The starting design was a nanobody of 112 residues, modelled against a CENP-V/GFA domain-containing protein from Phlebiopsis gigantea. All structures and outcomes described here were computed, and none was tested experimentally. Residues are numbered sequentially along each chain, without an antibody numbering scheme.

Target: MASTQDPETKTYAGGCHCGRFRFTYPHAPFDDGQHDVCSCNCSICSKQGILWIYVPEDRFGFTRGGFDKLTSYNFNKKVISHYFCSTCGVACACIAGPMNVVAVNVRTLEGVELGNLKLKPFDGKSLP

Starting design: EVQLVESGGGLVQAGGSLRLSCVASGIDLNDYGFAWYRQPPGNERDWVATILPWATIYADSVKGRFTVSRDNAKNTLYLQMNSLEPEDTATYYCWDLLYQIWGQGTLVTVSS

The two are predicted to dock like this:
Amino acid sequence: MASTQDPETKTYAGGCHCGRFRFTYPHAPFDDGQHDVCSCNCSICSKQGILWIYVPEDRFGFTRGGFDKLTSYNFNKKVISHYFCSTCGVACACIAGPMNVVAVNVRTLEGVELGNLKLKPFDGKSLP
Amino acid sequence: EVQLVESGGGLVQAGGSLRLSCVASGIDLNDYGFAWYRQPPGNERDWVATILPWATIYADSVKGRFTVSRDNAKNTLYLQMNSLEPEDTATYYCWDLLYQIWGQGTLVTVSS
Repeated sequence: MASTQDPETKTYAGGCHCGRFRFTYPHAPFDDGQHDVCSCNCSICSKQGILWIYVPEDRFGFTRGGFDKLTSYNFNKKVISHYFCSTCGVACACIAGPMNVVAVNVRTLEGVELGNLKLKPFDGKSLP
Repeated sequence: EVQLVESGGGLVQAGGSLRLSCVASGIDLNDYGFAWYRQPPGNERDWVATILPWATIYADSVKGRFTVSRDNAKNTLYLQMNSLEPEDTATYYCWDLLYQIWGQGTLVTVSS
């Protein structure tokens, strides 16, 4: 697992609002205007205001809770599983199996300068 | 319509190199995540690499020998495979996160 760690990584801490779920997210700094952050316009992402960033599955770690305790929501071909806290409603992550990654909701990460993000539009609304 | 077409496979001797291509049509590579997989003869598909806007992640078995790159003007992903070994023999596939589709694959055979 540690063999894929980038030497310039920063460890972000995050979680839901109520604290039932906490996790770490090692990643190069992405709020410096130099990394693309996904801004999806599909119906669920628009309703939740989600911004996505991706990490390898082996770099994402819960410090409290786990995917087995998050509530999953699957729609549209059921390949993508959206995970949210059923207590406070915060959308935490999603998984698309063949990608071998976790997409993390950037808004759950602490210390992120949201105004400095380089947003890359993703047209999820046009998906079948 | 959205398509992924792999090419560049063939027969190569151990220690050799090959460069695979995955040409995308109907999708812009700049905005999406992709994966390379391989299926050895008679076996299940194995993950090779994941391509993200800000990172590329490799399976331990190929790290240091395989490199992913992209040419956004040609809408093409590349898999450069160096120091090939007989166990790298497989049909190689690319997969697209946006539409969740696989290409048809390209066969790589590494002979000793």

The nanobody sat around a target loop containing Pro98, Met99 and Asn100. Its framework Tyr37 and CDR2 Thr50 formed hydrogen bonds to the backbone of target Pro98 and Met99, respectively. Binder Tyr37, Trp95 and Trp102 lay against Pro98, while Thr50, Leu52, Trp95 and Leu97 surrounded Met99 and Trp47 covered Asn100.

To one side, CDR2 met the target's strands, with Leu52 and Trp54 on target Tyr54, Ile57 on Pro56 and Thr50 on Val101. In CDR3, Leu98 reached target Leu127 and Gln100 reached Val79. Each step below was made from, and compared with, the best design at that point, called the parent.

## Step 1: positions 35 and 51

Substituting alanine 35 to leucine and isoleucine 51 to leucine gave a binder predicted to be worse. In the parent, CDR1 Ala35 grazed target Pro98 and Met99, and CDR2 Ile51 grazed Met99. The variant could not be placed reliably on the target. Leucine adds considerable bulk at position 35 but only changes the branching at position 51, although this pair alone could not show which was responsible. Neither was kept.

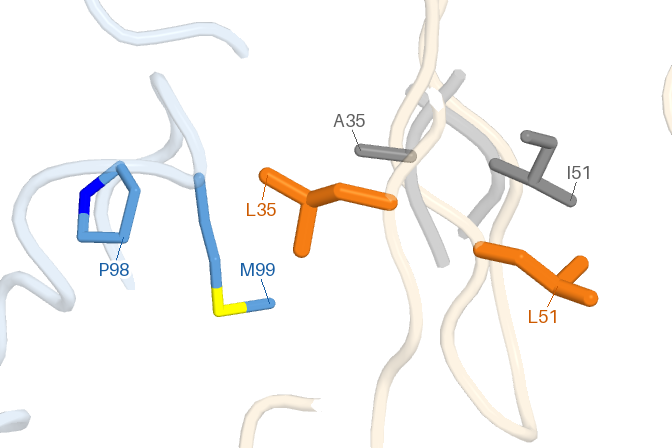
Alanine 35 to leucine and isoleucine 51 to leucine near target Pro98 and Met99, with old side chains in gray, new ones in orange and target residues in blue. In every panel, a dashed line is a polar contact in that particular model; some don't hold up in repeat predictions, and the text doesn't count them.

## Step 2: position 35

Carrying only alanine 35 to leucine, the binder was predicted to interact more weakly than the parent. The light contact with target Pro98 and Met99 again gave way to an uncertain pose, so this substitution was sufficient to cause a loss. The methyl group of alanine probably left room for the target loop that leucine took away. Ala35 was retained.

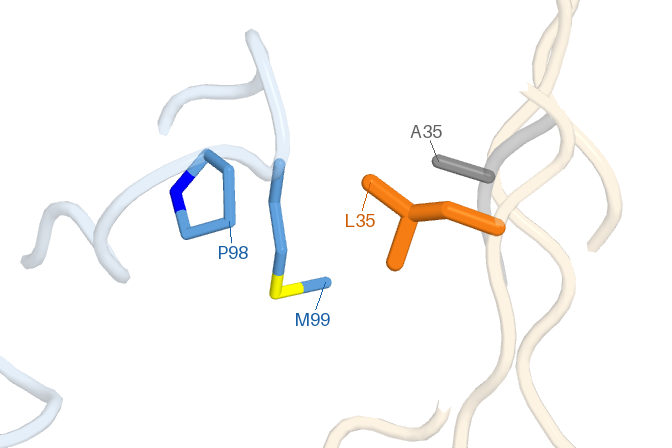
Alanine 35 to leucine, shown with target Pro98 and Met99.

## Step 3: position 31

Changing aspartate 31 to asparagine left the binder about as sticky toward the target as before, according to the prediction. Both versions of this CDR1 residue only brushed target Phe122. The substitution removed a negative charge while preserving size, which suggested that the charge contributed little here. The parent was unchanged.

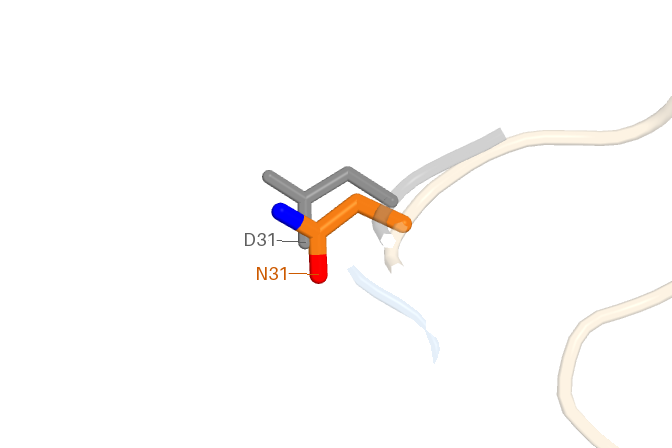
Aspartate 31 to asparagine, with the old binder laid onto the new pose and no target residue near enough to draw.

## Step 4: position 30

Asparagine 30 to glutamine produced essentially no change in predicted binding. Neither amide made a lasting contact with the target from this CDR1 position, so lengthening the side chain by a methylene group had little to act on. The substitution was not carried forward.

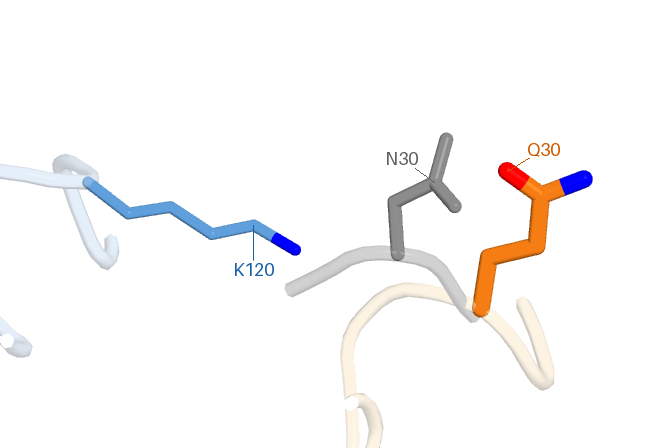
Asparagine 30 to glutamine, shown with target Lys120.

## Step 5: position 34

With phenylalanine 34 to arginine, the modelled interaction was stronger than that of the parent. This CDR1 residue made only marginal contact with target Met99 before and after, so the contacts did not explain the gain. Exchanging an aromatic ring for a flexible, charged side chain may have altered how CDR1 was supported. The Arg34 variant became the parent.

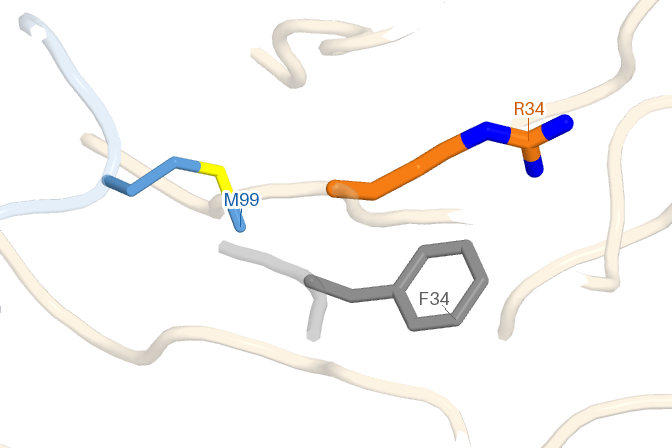
Phenylalanine 34 to arginine, shown with target Met99.

## Step 6: position 57

Isoleucine 57 to leucine made the binder neither more nor less sticky in the model. Ile57 of CDR2 rested against target Tyr54, Pro56 and Val101. Leucine kept Pro56 and Val101 but traded Tyr54 for Val55. The two isomers appeared to cover this hydrophobic patch about equally well, and the parent kept isoleucine.

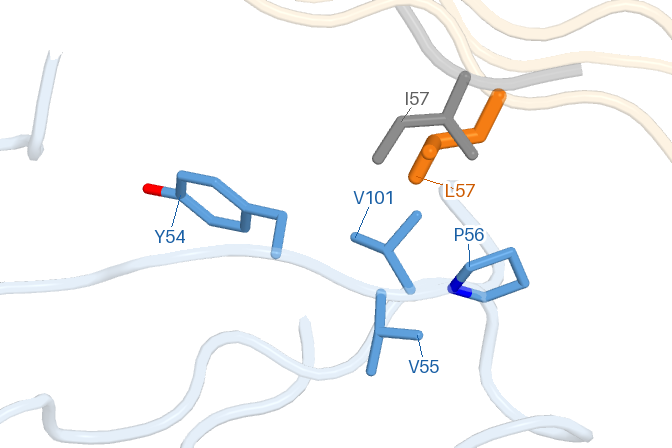
Isoleucine 57 to leucine, shown with target Tyr54, Val55, Pro56 and Val101.

## Step 7: position 35

Alanine 35 to tyrosine yielded a much worse predicted binder. Where alanine had lightly met target Pro98 and Met99, tyrosine left the complex without a dependable pose. Together with the leucine result, this suggested that the space beside the target loop was too tight for a large side chain, whether aliphatic or aromatic. Alanine stayed.

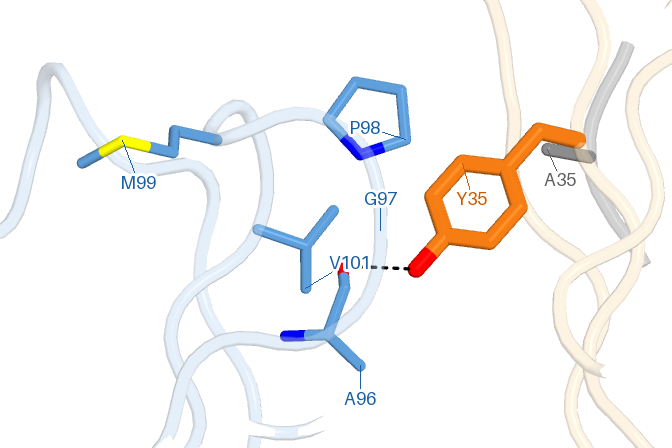
Alanine 35 to tyrosine, shown with target Ala96, Gly97, Pro98, Met99 and Val101.

## Step 8: positions 50 and 52

The variant combining threonine 50 to valine with leucine 52 to tryptophan had a far weaker computed interaction than the parent. Thr50 had hydrogen-bonded to the backbone of target Met99 and lain against Met99 and Val101, while Leu52 had contacted target Tyr54 and Met99. No trustworthy pose emerged for the variant.

Valine resembles threonine in shape but lacks its hydroxyl, and tryptophan needs much more room than leucine. A lost hydrogen bond, crowding or both could have accounted for the result. Both CDR2 substitutions were discarded.

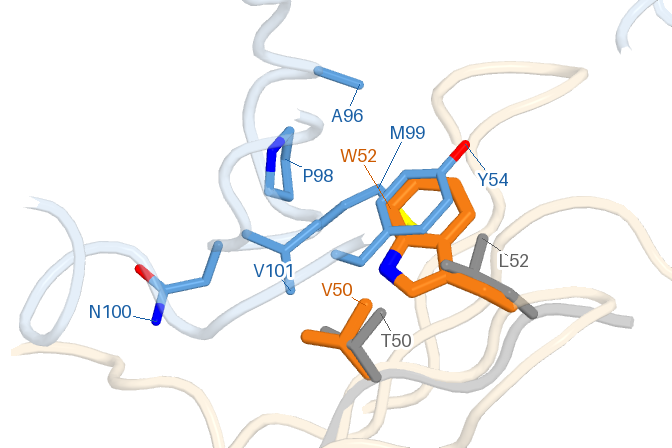
Leucine 52 to tryptophan and threonine 50 to valine, with the variant laid onto the earlier design's pose beside target Tyr54, Ala96, Pro98, Met99, Asn100 and Val101.

## Step 9: positions 32 and 55

Tyrosine 32 to glycine together with alanine 55 to serine left predicted stickiness about where it was. In the parent, CDR1 Tyr32 leaned on target Phe122 and Leu127, and glycine gave up those contacts. Position 55 in CDR2 had no persistent target contact as either alanine or serine. The tyrosine ring therefore seemed dispensable, although compensation by the serine could not be excluded. Neither change was adopted.

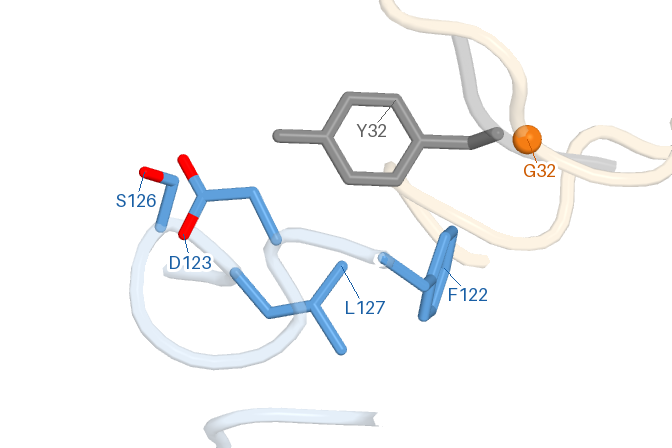
Tyrosine 32 to glycine, shown with target Phe122, Asp123, Ser126 and Leu127.

## Step 10: position 55

Alanine 55 to histidine brought no appreciable change in modelled binding. The larger side chain just reached target His27 and Tyr54, where alanine had made no regular contact. Elsewhere, binder Tyr32 gained a hydrogen bond to the backbone of target Asp123. These additions may have been too peripheral to matter, and the parent stood.

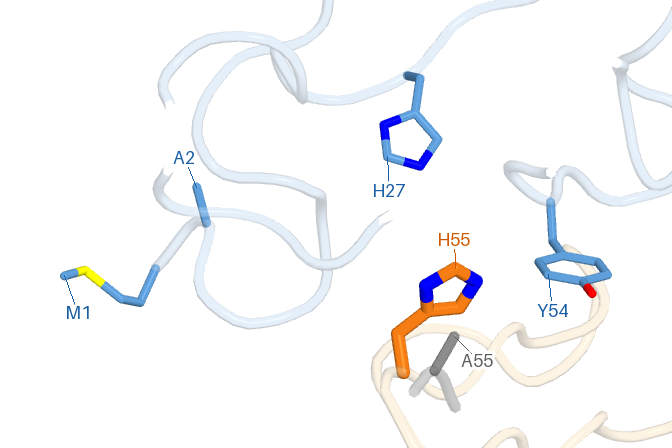
Alanine 55 to histidine, shown with target Met1, Ala2, His27 and Tyr54.

## Step 11: position 52

Bearing leucine 52 to valine, the binder was predicted to form a far stronger interaction than the parent. Valine remained against target Tyr54 but no longer reached Met99. Nearby, binder Trp54 left its contacts with target Tyr54 and Phe122 and formed a hydrogen bond to the backbone of Pro121.

The smaller side chain may have let CDR2 settle differently, bringing Trp54 within reach of a backbone partner. On that reading, the benefit came from a neighbour's improved fit, even though the substituted residue itself touched less of the target. The variant with Arg34 and Val52 became the parent.

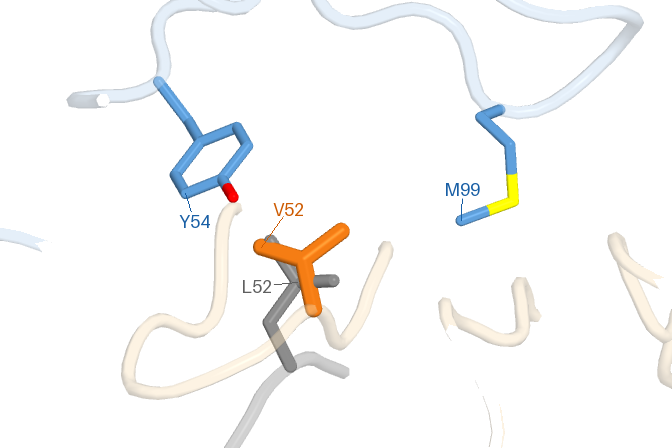
Leucine 52 to valine, shown with target Tyr54 and Met99.

## Step 12: position 28

Aspartate 28 to arginine left the binder roughly as sticky as the parent in the prediction. Neither residue engaged the target consistently, which probably explained why even a charge reversal was tolerated in this part of CDR1. It was not retained.

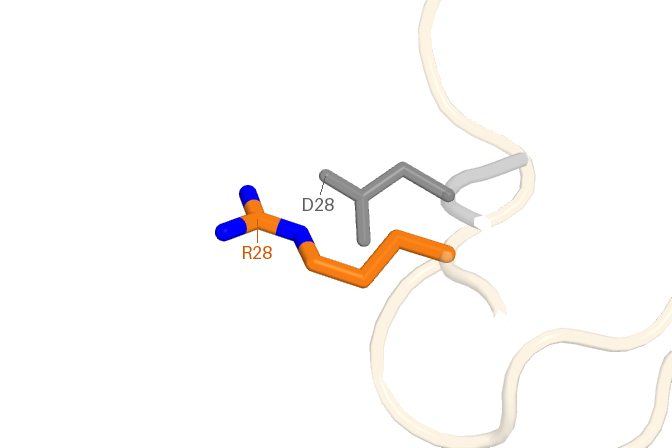
Aspartate 28 to arginine, with no target residue close enough to be drawn.

## Step 13: position 98

Leucine 98 to tyrosine gave about the same predicted binding. In this parent, CDR3 Leu98 lay against Pro128, the target's C-terminal residue. Tyrosine kept that contact, extended to target Lys77, and formed hydrogen bonds to Lys77 and the Pro128 backbone. The new bonds may only have offset the cost of accommodating the ring and displacing water from polar groups. Leucine was kept.

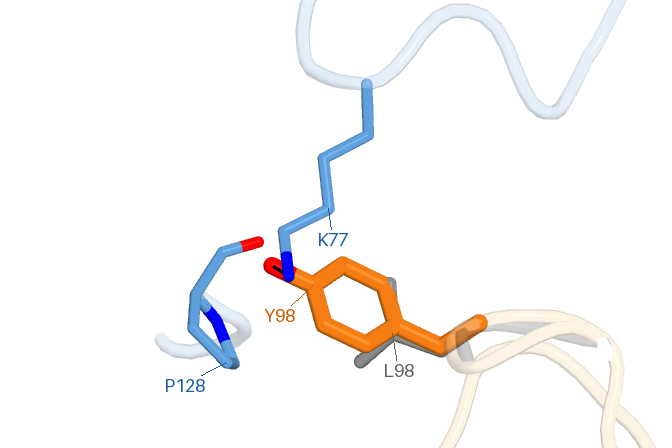
Leucine 98 to tyrosine, shown with target Lys77 and Pro128.

## Step 14: position 98

With leucine 98 to phenylalanine, the computed interaction was much weaker than that of the parent. The ring contacted target Leu127 as well as Pro128, but the adjacent binder Leu97 lost its contact with target Ala96. Phenylalanine lacks the hydroxyl of tyrosine and made none of its hydrogen bonds, so it may have disturbed CDR3 without any compensation. The substitution was rejected.

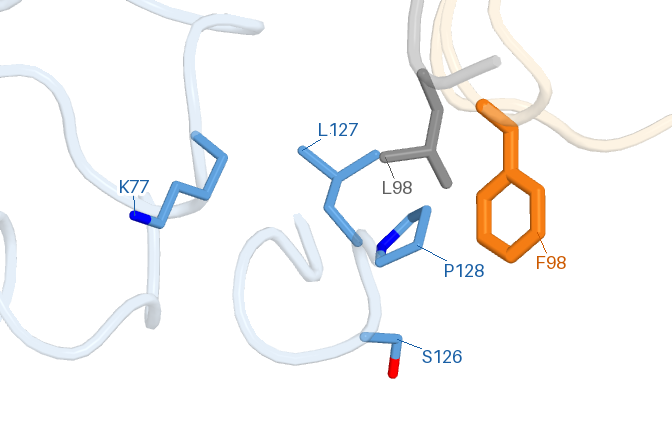
Leucine 98 to phenylalanine, shown with target Lys77, Ser126, Leu127 and Pro128.

## Step 15: positions 30 and 52

Asparagine 30 to arginine combined with valine 52 to aspartate rendered the binder far less sticky in the model. In the parent, Asn30 skimmed target Leu127 and Val52 sat against target Tyr54, whereas the variant had no well-defined placement. Putting a carboxylate into a hydrophobic contact was the more plausible cause, since burying a charge is costly, but the substitutions were not tested separately. Both were dropped.

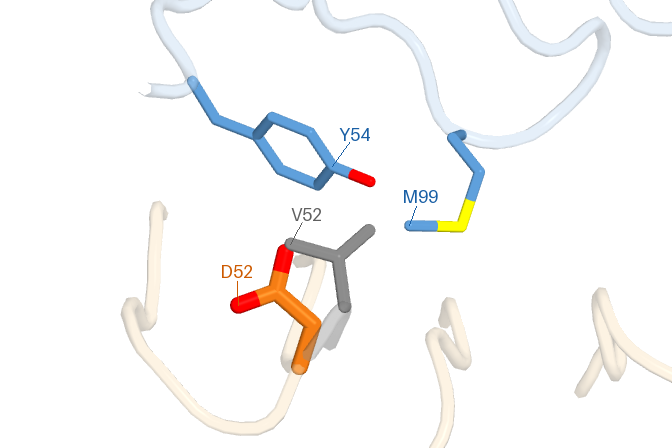
Valine 52 to aspartate, shown with target Tyr54 and Met99.

## Step 16: position 97

Leucine 97 to valine resulted in a worse predicted binder. Leu97 of CDR3 occupied a hydrophobic patch formed by target Val79, Ile80, Ala96 and Met99, and valine reached only Met99. Unlike position 52, this site appeared to need the length of leucine, which stayed in place.

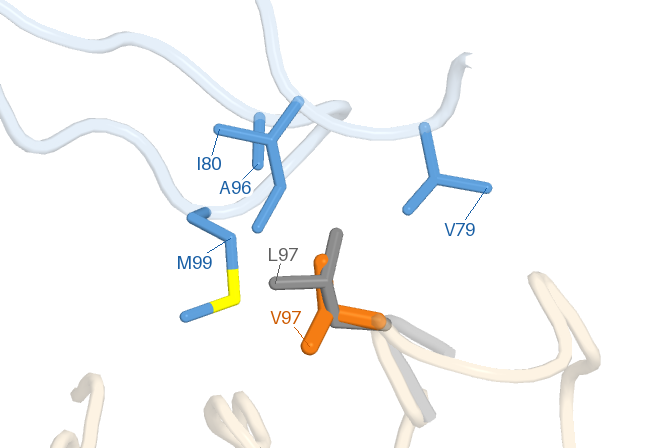
Leucine 97 to valine, shown with target Val79, Ile80, Ala96 and Met99.

## Step 17: position 52

Carrying valine 52 to isoleucine, the binder had a predicted interaction far weaker than the parent's. Isoleucine still met target Tyr54, but binder Trp54 lost its hydrogen bond to the Pro121 backbone and returned to target Phe122. Binder Leu97 also lost contact with target Ala96, and binder Asp60 came close to the like-charged target Asp58.

A single added methylene group thus seemed to shift the wider interface. Because both leucine and isoleucine fared much worse than valine, small size probably mattered more than branching. Val52 was retained.

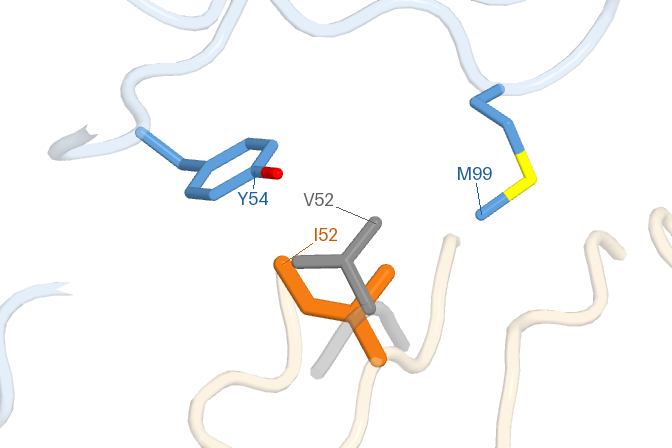
Valine 52 to isoleucine, shown with target Tyr54 and Met99.

## Step 18: positions 32 and 57

Tyrosine 32 to leucine together with isoleucine 57 to leucine made the binder stickier toward the target in the prediction. Tyr32 had contacted only target Leu127 in this parent, whereas leucine also reached Ile80 and Phe122. Leu57 kept the contacts with target Tyr54, Pro56 and Val101 and added Val55.

Leucine may have fitted the hydrophobic surface opposite position 32 better than a rigid ring that had earlier seemed dispensable. The change at position 57 had been neutral alone, but in a different parent, so the gain could be assigned only to the pair. Both were carried forward.

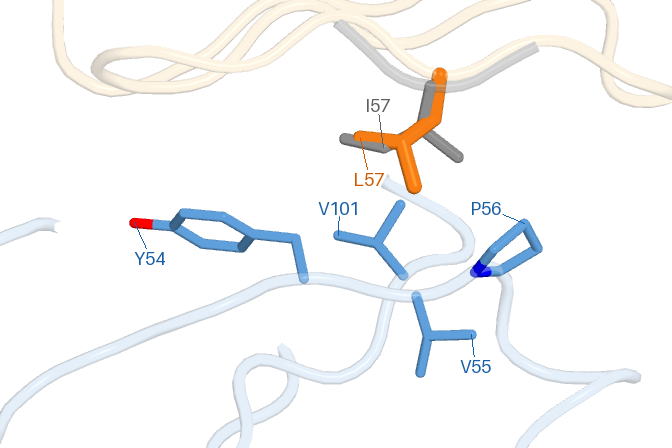
Isoleucine 57 to leucine, shown with target Tyr54, Val55, Pro56 and Val101.

## The resulting design

The best design overall differed from the start by tyrosine 32 to leucine, phenylalanine 34 to arginine, leucine 52 to valine and isoleucine 57 to leucine. It was predicted to bind far better than the starting design, and its interface was modelled with confidence.

Final design: EVQLVESGGGLVQAGGSLRLSCVASGIDLNDLGRAWYRQPPGNERDWVATIVPWATLYADSVKGRFTVSRDNAKNTLYLQMNSLEPEDTATYYCWDLLYQIWGQGTLVTVSS

The original hydrogen bonds to the backbone of target Pro98 and Met99 persisted. Binder Trp54 lay against target Asp36, Cys38 and Lys120 and bonded to the Pro121 backbone. Binder Asp31 and Pro53 joined Leu32 on target Phe122, and framework Asp60 formed a salt bridge with target Arg59.

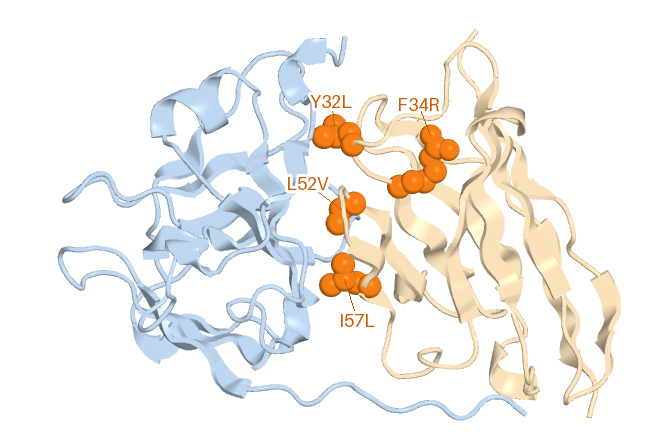
The whole final complex, with the target in pale blue, the binder in pale orange and the side chains that differ from the start as orange spheres.

## What the predictions favored

The predictions favored a binder that enclosed target Pro98 and Met99 without crowding them. Binder Tyr37 and Thr50 supplied hydrogen bonds to this loop's backbone, and Trp47, Trp95 and Trp102 supplied aromatic cover, although none of these was varied alone. Position 35 was best left as alanine.

Around that core, the target favored aliphatic side chains of the right size. Valine suited position 52, against target Tyr54, apparently leaving binder Trp54 free to reach the Pro121 backbone. Leucine suited position 97, against target Val79, Ile80, Ala96 and Met99. The best design also had leucine at 32, facing target Ile80, Phe122 and Leu127, and at 57, facing target Tyr54 to Pro56. Position 98 accepted leucine or tyrosine, and arginine was preferred to phenylalanine at 34 for reasons the contacts did not reveal. Single substitutions at 28, 30, 31 and 55 made little difference.

The predictions argued against large residues at 35, leucine or isoleucine at 52, valine at 97 and phenylalanine at 98. Tryptophan or aspartate at 52 and loss of the Thr50 hydroxyl also appeared unfavorable, though each was seen only alongside another substitution.